A tyrosine set in a largely hydrophobic loop is the most distinctive residue of this site on a bacterial thioredoxin-dependent peroxiredoxin, an enzyme that reduces peroxides. The binder is a helical miniprotein of 83 residues. All structures and binding effects here are computed, and none is measured in an experiment.

Target sequence: MSQKIIRVGDEIPLFALTDQNGKEFLIKNLIGRKKIVLFFYPKDFTPGCVREACSFRDQYDDFKNLGAEVIGISSDSLKSHQKFAEKYKLPYTLLSDTKGRVRKQFGVPKSVYGLLPGRMTYVIDEKGIVQLSFKNQFGTEKHIEQSLNLLKTQHNEIKLPN

Starting binder: EEEDEDEEELENLTEEEREEDIEESLQFLEESREILKQKKGPDYEFLYRIFRRIKRRLERLRGLGTENEKDLFKLLDEIEREQ

Modelled complex:
């Protein structure tokens, strides 16, 4: 049952997961209201994931000012996400996809001979349509750079109406 | 429980997919190496499990005649000696 990867131009599947505060998070509540930067990462506390999460944290105000919510997803438990967010002072939402259901809905490929969940970032517009789909297991900061550059470009176009 | 599905999956990889997996595995192991050496922290058990699974999968490939992963086998052996 190979899954089709969600790509630029696709409408995202709707989902609900638990955030690091134990609250239910419904992605549909952002549709019509916010742009979304959704990043799938392999595992809390691993070096690459720490770098990626901290890079999103360091640029969080820029994402917010551009009208975007930053949302991280991994298969780690609620308790792991709480500790991860506390240790690294992560101000954004971390969602617990413990059975990998949402990752499978998006078709995020595995990496490292199928042993690790892949690292993939989506930028999604207010209508729920993917504007960027970026997969890179090694260039963790590139996920932030690519996402932020797209949002900045779109923001400048909006501020300069014809 | 045996992981025969993993062996079949590895045999079906394209050359490009195999090269990507090699590069990703090298990067994962290089990034994890210091934690694996120290044997400490919340990450250690997870990283060690993945390290062992990479090694086991590649040893099954070695027995099947897939020899493209020389640098990866070398790094795996070095990390094993550090354990």
């Amino acid at each position: 049952m190979s899954q089709k990867i969600i790509r630029v131009g696709d409408e995202i599947p709707l989902f609900a997961l638990t955030d690091q505060n134990g609250k239910e998070f419904l992605i549909k509540n952002l549709i019509g209201r916010k742009k979304i930067v959704l990043f799938f990462y392999p595992k809390d506390f691993t070096p690459g994931c720490v770098r990626e999460a901290c890079s999103f944290r360091d640029q969080y105000d820029d994402f917010k000012n551009l009208g975007a919510e930053v949302i991280g997803i991994s298969s780690d438990s609620l308790k792991s996400h709480q500790k991860f967010a506390e240790k690294y002072k992560l101000p954004y939402t971390l969602l617990s996809d413990t059975k990998g259901r949402v990752r499978k809905q998006f078709g995020v490929p595995k990496s490292v001979y199928g042993l690790l969940p892949g690292r993939m970032t989506y930028v999604i517009d207010e209508k729920g349509i993917v504007q960027l789909s970026f997969k890179n297991q090694f260039g963790t900061e590139k996920h932030i750079e690519q996402s932020l550059n797209l949002l900045k470009t779109q923001h400048n176009e909006i501020k300069l109406p014809n | 429980e045996e992981e025969d599905e993993d062996e079949e999956e590895l045999e079906n990889l394209t050359e490009e997919e195999r090269e990507e997996d090699i590069e990703e595995s090298l990067q994962f192991l290089e990034e994890s190496r210091e934690i694996l050496k120290q044997k400490k922290g919340p990450d250690y058990e997870f990283l060690y499990r993945i390290f062992r699974r990479i090694k086991r999968r590649l040893e099954r490939l070695r027995g099947l005649g897939t020899e493209n992963e020389k640098d990866l086998f070398k790094l795996l052996d070095e990390i094993e000696r550090e354990q």

The target's tyrosine is Y113, in the loop from S111 to P117. The site also includes target residues K43 to G48, along with K135, Q137 and F138. Edits always refer to the binder and are made on the best design so far, initially the starting sequence.

What do E24R and I50K do together? Binder E24 forms a salt bridge with target K135, hydrogen-bonds to the V112 backbone and touches S111, Q137 and F138. Binder I50 rests on target L116.

Result: Predicted affinity is far lower, and the binder cannot be placed reliably. Arginine may repel target K135, and lysine may suit the hydrophobic loop poorly, but the two effects are not separated.

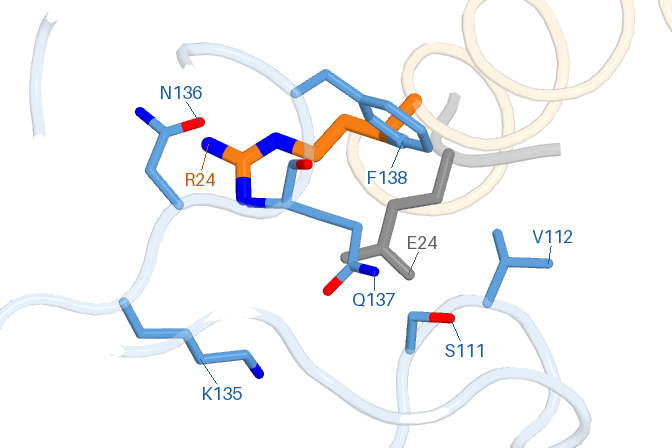
E24R beside target V112, K135 and F138, with the old side chain gray, the new one orange and target residues blue. These views use one predicted model apiece and draw its polar contacts as dashes; the text follows the consensus of the predictions, so the two can differ.

How does a design with L13F and L72P fare? Binder L13 lies against target Y113, which binder L72 only grazes.

Result: It is predicted to bind much more weakly, with no dependable bound structure. Proline may disrupt the fourth helix, or phenylalanine may crowd the tyrosine.

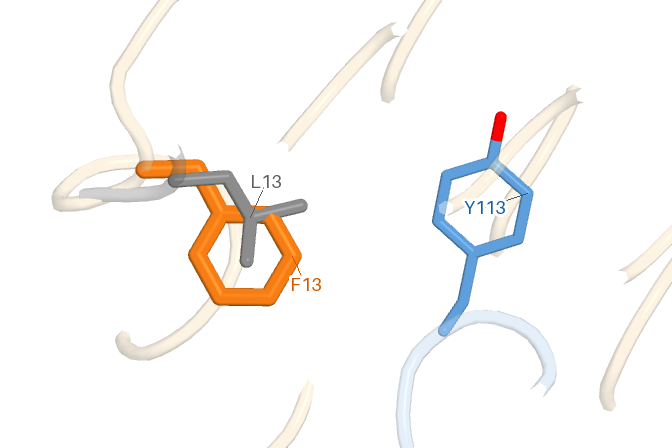
L13F near target Y113, with the variant overlaid on the earlier pose.

What about E24W alone? This replaces the glutamate that links target K135 and the V112 backbone.

Result: The edit is expected to reduce affinity sharply, and the binding mode becomes uncertain. A bulky, uncharged ring probably cannot replace the carboxylate's polar interactions.

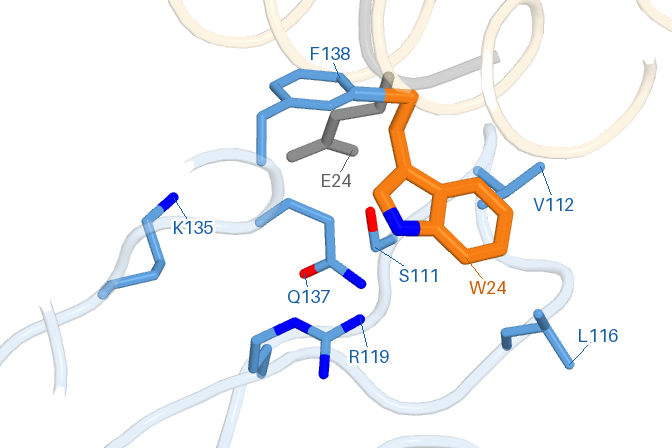
E24W among target S111, V112, K135, Q137 and F138.

What follows from D21Y with L47V? Binder D21 hydrogen-bonds to the backbone of target V112 and Y113 and touches Y113. Binder L47 only brushes target T46 and P47.

Result: Predicted affinity is about the same, and the edits are not kept. Y21 lies against target V112 and Y113 without the hydrogen bonds, while V47 has no lasting contact. Binder R57 gains a bond to the target's V112 backbone, but binder E20 and E24 lose their salt bridges to target K135. Gains and losses may cancel.

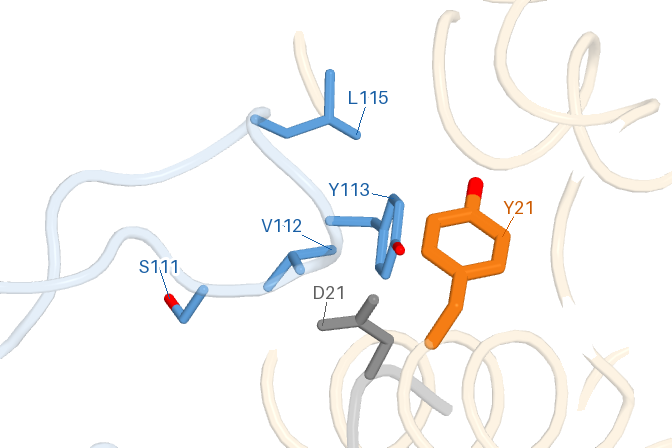
D21Y beside target S111, V112, Y113 and L115.

What happens with F28V and I35G? In the second helix, binder F28 touches target L116 and binder I35 touches target P47.

Result: The pair is predicted to be very harmful, leaving no trustworthy model of the complex. Both edits remove hydrophobic bulk, and glycine may also loosen the helix.

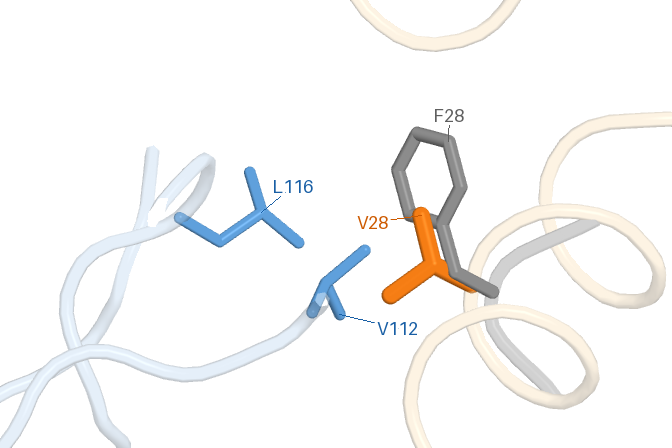
F28V near target V112 and L116, overlaid on the earlier pose.

How do E24T, Q27L and R57W affect binding? Besides the glutamate facing target K135, they replace Q27, which touches target F138, and R57, which bonds to the target's Y113 backbone and lies along Y113 and L115.

Result: Predicted affinity is much lower, and the new contacts cannot be assigned. Losing E24 is a plausible cause, given E24W, although the other edits may contribute.

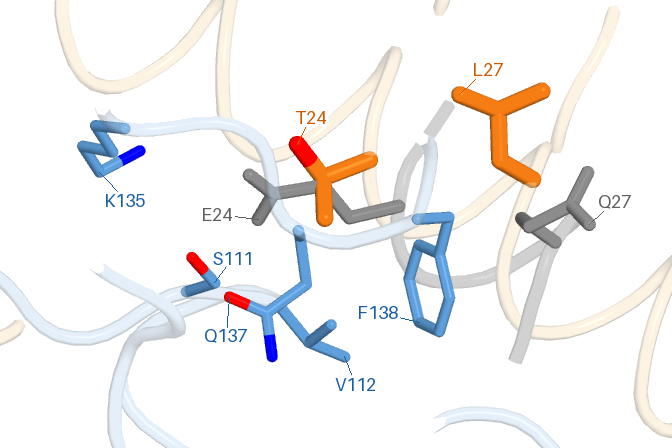
E24T and Q27L near target V112, K135, Q137 and F138.

What does F46D do? Binder F46 sits against target K43, T46 and L116.

Result: The edit is predicted to be harmless, but brings no clear gain and is not kept. D46 forms a salt bridge with target K43, and binder S25 and I54 gain contact with target Y113. These interactions may compensate for the lost ring.

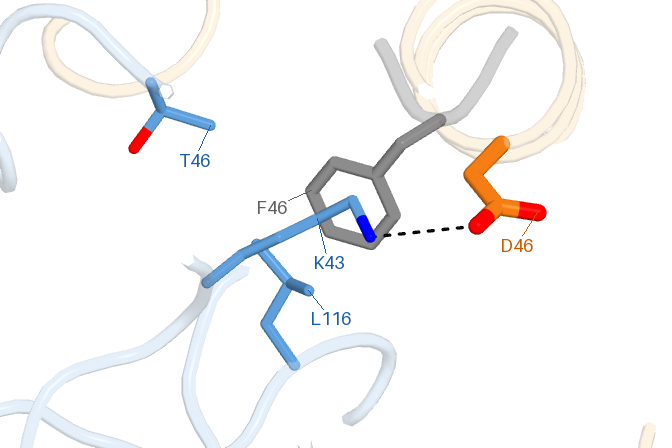
F46D beside target K43, T46 and L116.

What if F46D comes with R57E and L58M? Binder F46 touches target K43, T46 and L116, while binder R57 and L58 both meet target Y113.

Result: Predicted affinity is essentially unchanged, so the starting design stays. The binder shifts, and D46 has no steady partner. E57 and M58 touch target Y113, though the arginine's hydrogen bond is gone. New contacts, binder F28 with target F138 and binder L61 with target Y113, may offset the losses.

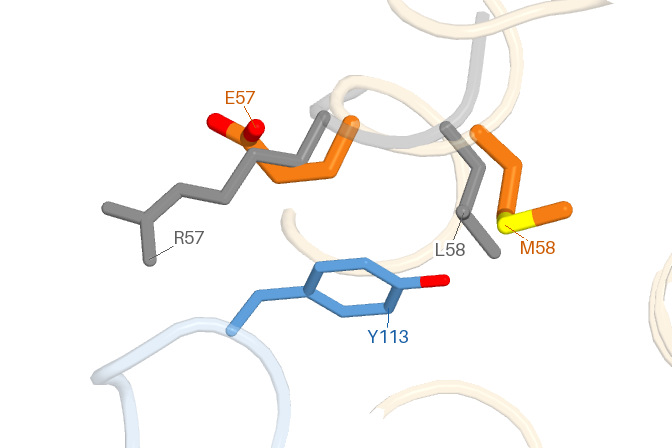
R57E and L58M around target Y113, with the old binder overlaid on the new pose.

What comes of D21L, D43W and R57E? Binder D21 and R57 both bond to the backbone of the target's tyrosine loop, and binder D43 touches target F45.

Result: This design is predicted to bind far more weakly, and its placement is unresolved. Earlier designs tolerate replacing either D21 or R57, so losing both may be too much, though leucine or tryptophan could itself fit badly.

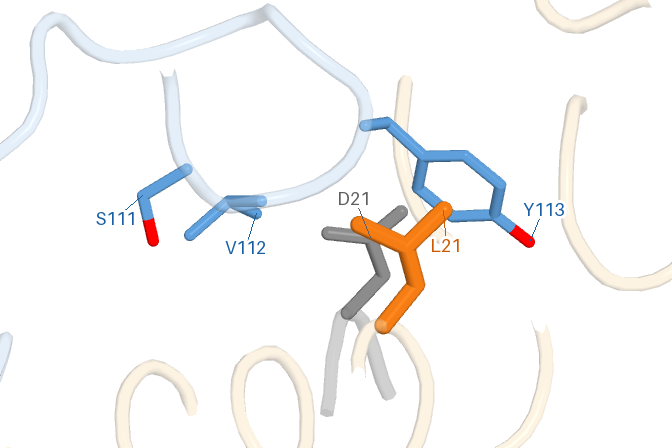
D21L beside target S111, V112 and Y113.

How do E31Q, F46K and L72V compare? Binder E31 forms a salt bridge with target R51, binder F46 touches target K43, T46 and L116, and binder L72 skims target Y113.

Result: Together they are expected to reduce affinity, and no reliable complex emerges. Possible reasons are the loss of the salt bridge and a new positive charge near target K43.

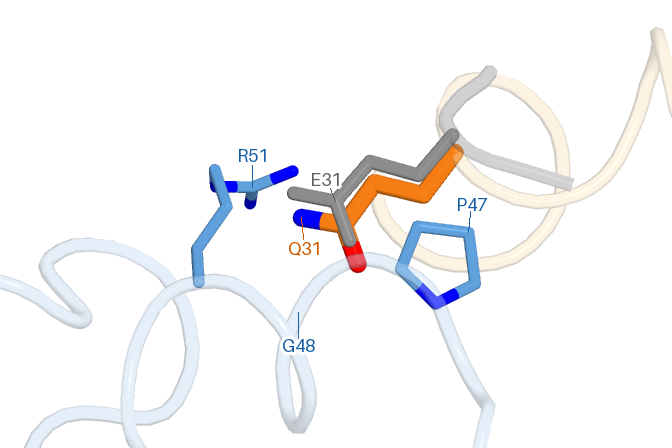
E31Q near target P47, G48 and R51, overlaid on the earlier pose.

What does I54F change? Binder I54, in the third helix, touches target V112.

Result: The design is predicted to bind more tightly and becomes the best design so far. F54 reaches target V112, Y113 and L115, and this broader hydrophobic contact probably helps. Binder D6 also gains a salt bridge with target K110, while binder E24 moves its hydrogen bond from target V112 to S111.

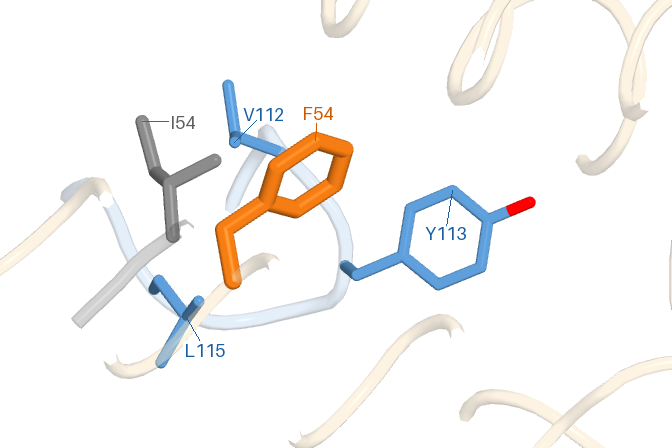
I54F against target V112, Y113 and L115.

What does S25F change? In the design carrying F54, binder S25 touches target V112 and Y113.

Result: Predicted affinity is far lower, with no convincing bound arrangement. There is probably too little room for a ring where serine approaches the loop.

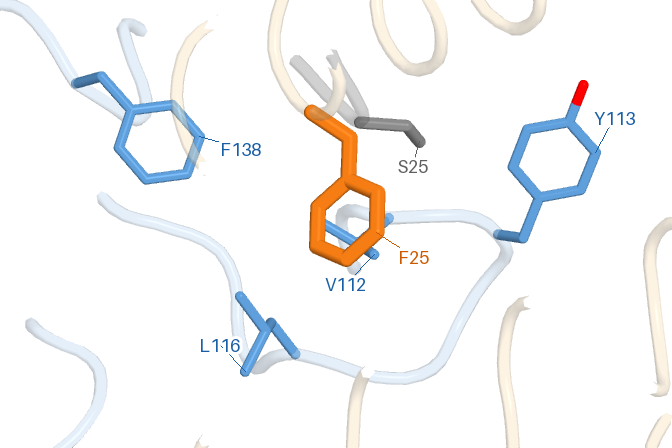
S25F near target V112, Y113, L116 and F138, overlaid on the earlier pose.

How does R57Q fare? Binder R57 still bonds to the target's Y113 backbone and touches Y113 and L115.

Result: The edit is predicted to be roughly neutral and is not carried forward. Q57 keeps only the contact with target L115, while binder E69 now reaches target Y113. The arginine's hydrogen bond appears dispensable here.

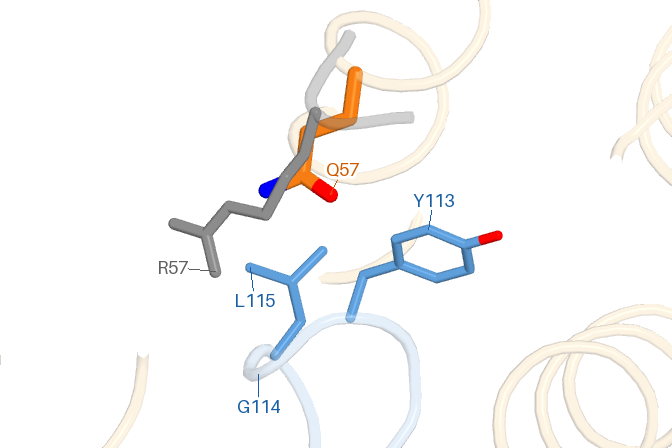
R57Q beside target Y113, G114 and L115.

What is the effect of D43L with F54L? Binder D43 currently touches target T46, and binder F54 spans target V112, Y113 and L115.

Result: The pair is predicted to be helpful, and both edits are kept. L43 touches target F45 and T46, and L54 retains the ring's partners. Binder E24 returns its hydrogen bond to the target's V112 backbone. Leucine may suit target F45 better than aspartate does, or fit the loop more easily than phenylalanine, but neither edit is tested alone.

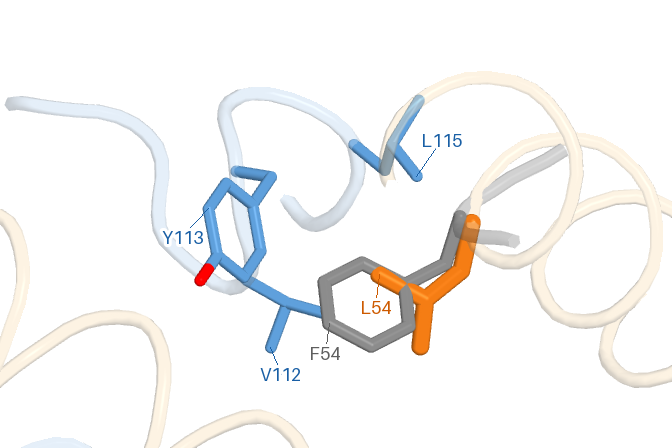
F54L against target V112, Y113 and L115.

What happens with D21N? In the best design so far, binder D21 touches target Y113 and bonds to its backbone.

Result: Predicted affinity is higher, and N21 is carried forward. It makes the same contacts, and binder E24 adds packing against target V112. The contacts do little to explain the gain, though a neutral amide may be easier to bury than a charge.

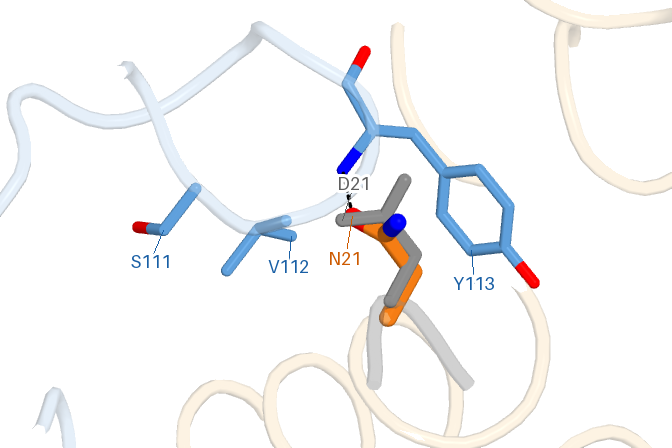
D21N beside target S111, V112 and Y113.

What do L47Y, L58A and L61A do together? Binder L47 has no persistent target contact, while binder L58 and L61 both touch target Y113.

Result: They are expected to enhance affinity, and all are kept. Y47 reaches target T46, and both alanines still touch target Y113, which gains contact with binder R57 and loses it with binder L13. Binder E31 trades its salt bridge with target R51 for packing on P47. Smaller side chains may let the target's tyrosine settle better, or the new ring may supply the gain.

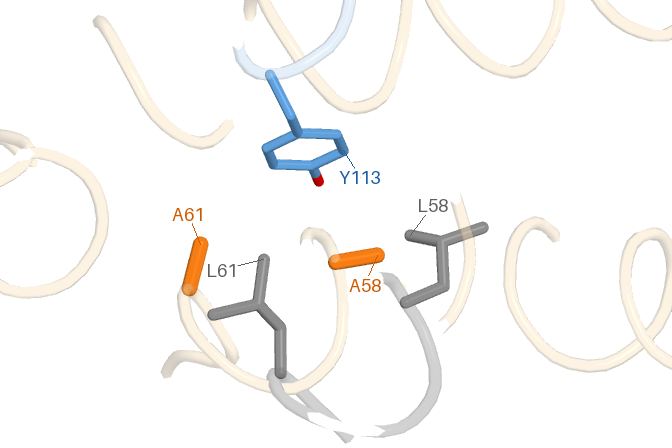
L58A and L61A around target Y113.

This design is the best overall and is predicted to bind far more tightly than the start. It carries D21N, D43L, L47Y, I54L, L58A and L61A, and its interface is modelled with confidence.

Final binder: EEEDEDEEELENLTEEEREENIEESLQFLEESREILKQKKGPLYEFYYRIFRRLKRRAERARGLGTENEKDLFKLLDEIEREQ

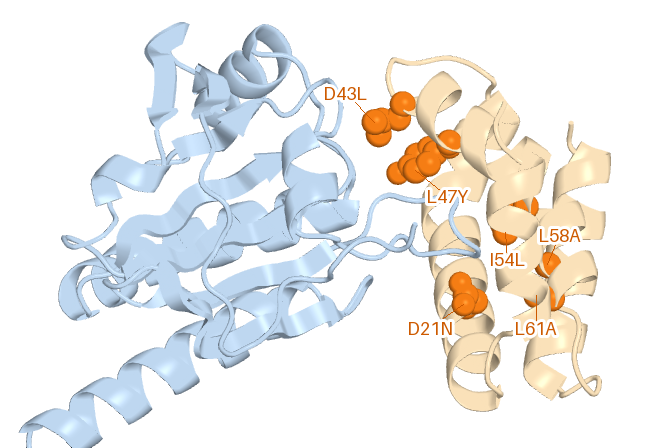
The whole final complex, with the target pale blue, the binder pale orange and side chains that differ from the start as orange spheres.

The predictions favor a binder that surrounds target Y113 with mostly nonpolar side chains, here L10, L54, A58, A61 and L72, while binder I50 and L54 cover the neighboring hydrophobic loop residues. They also favor polar partners for that loop's backbone: asparagine at binder position 21, and glutamate at 24, which joins binder E20 in pairing with target K135. Binder L43, F46 and Y47 provide hydrophobic and aromatic cover around target T46, although positions 46 and 57 tolerate some substitution.

The predictions argue most directly against large rings at binder positions 24 and 25, and every design that replaces E24 fares much worse. Combined edits also suggest caution with positive charge at binder positions 46 and 50, proline in the fourth helix, shrinking F28 and I35 together, and removing the hydrogen-bonding groups at 21 and 57 at once.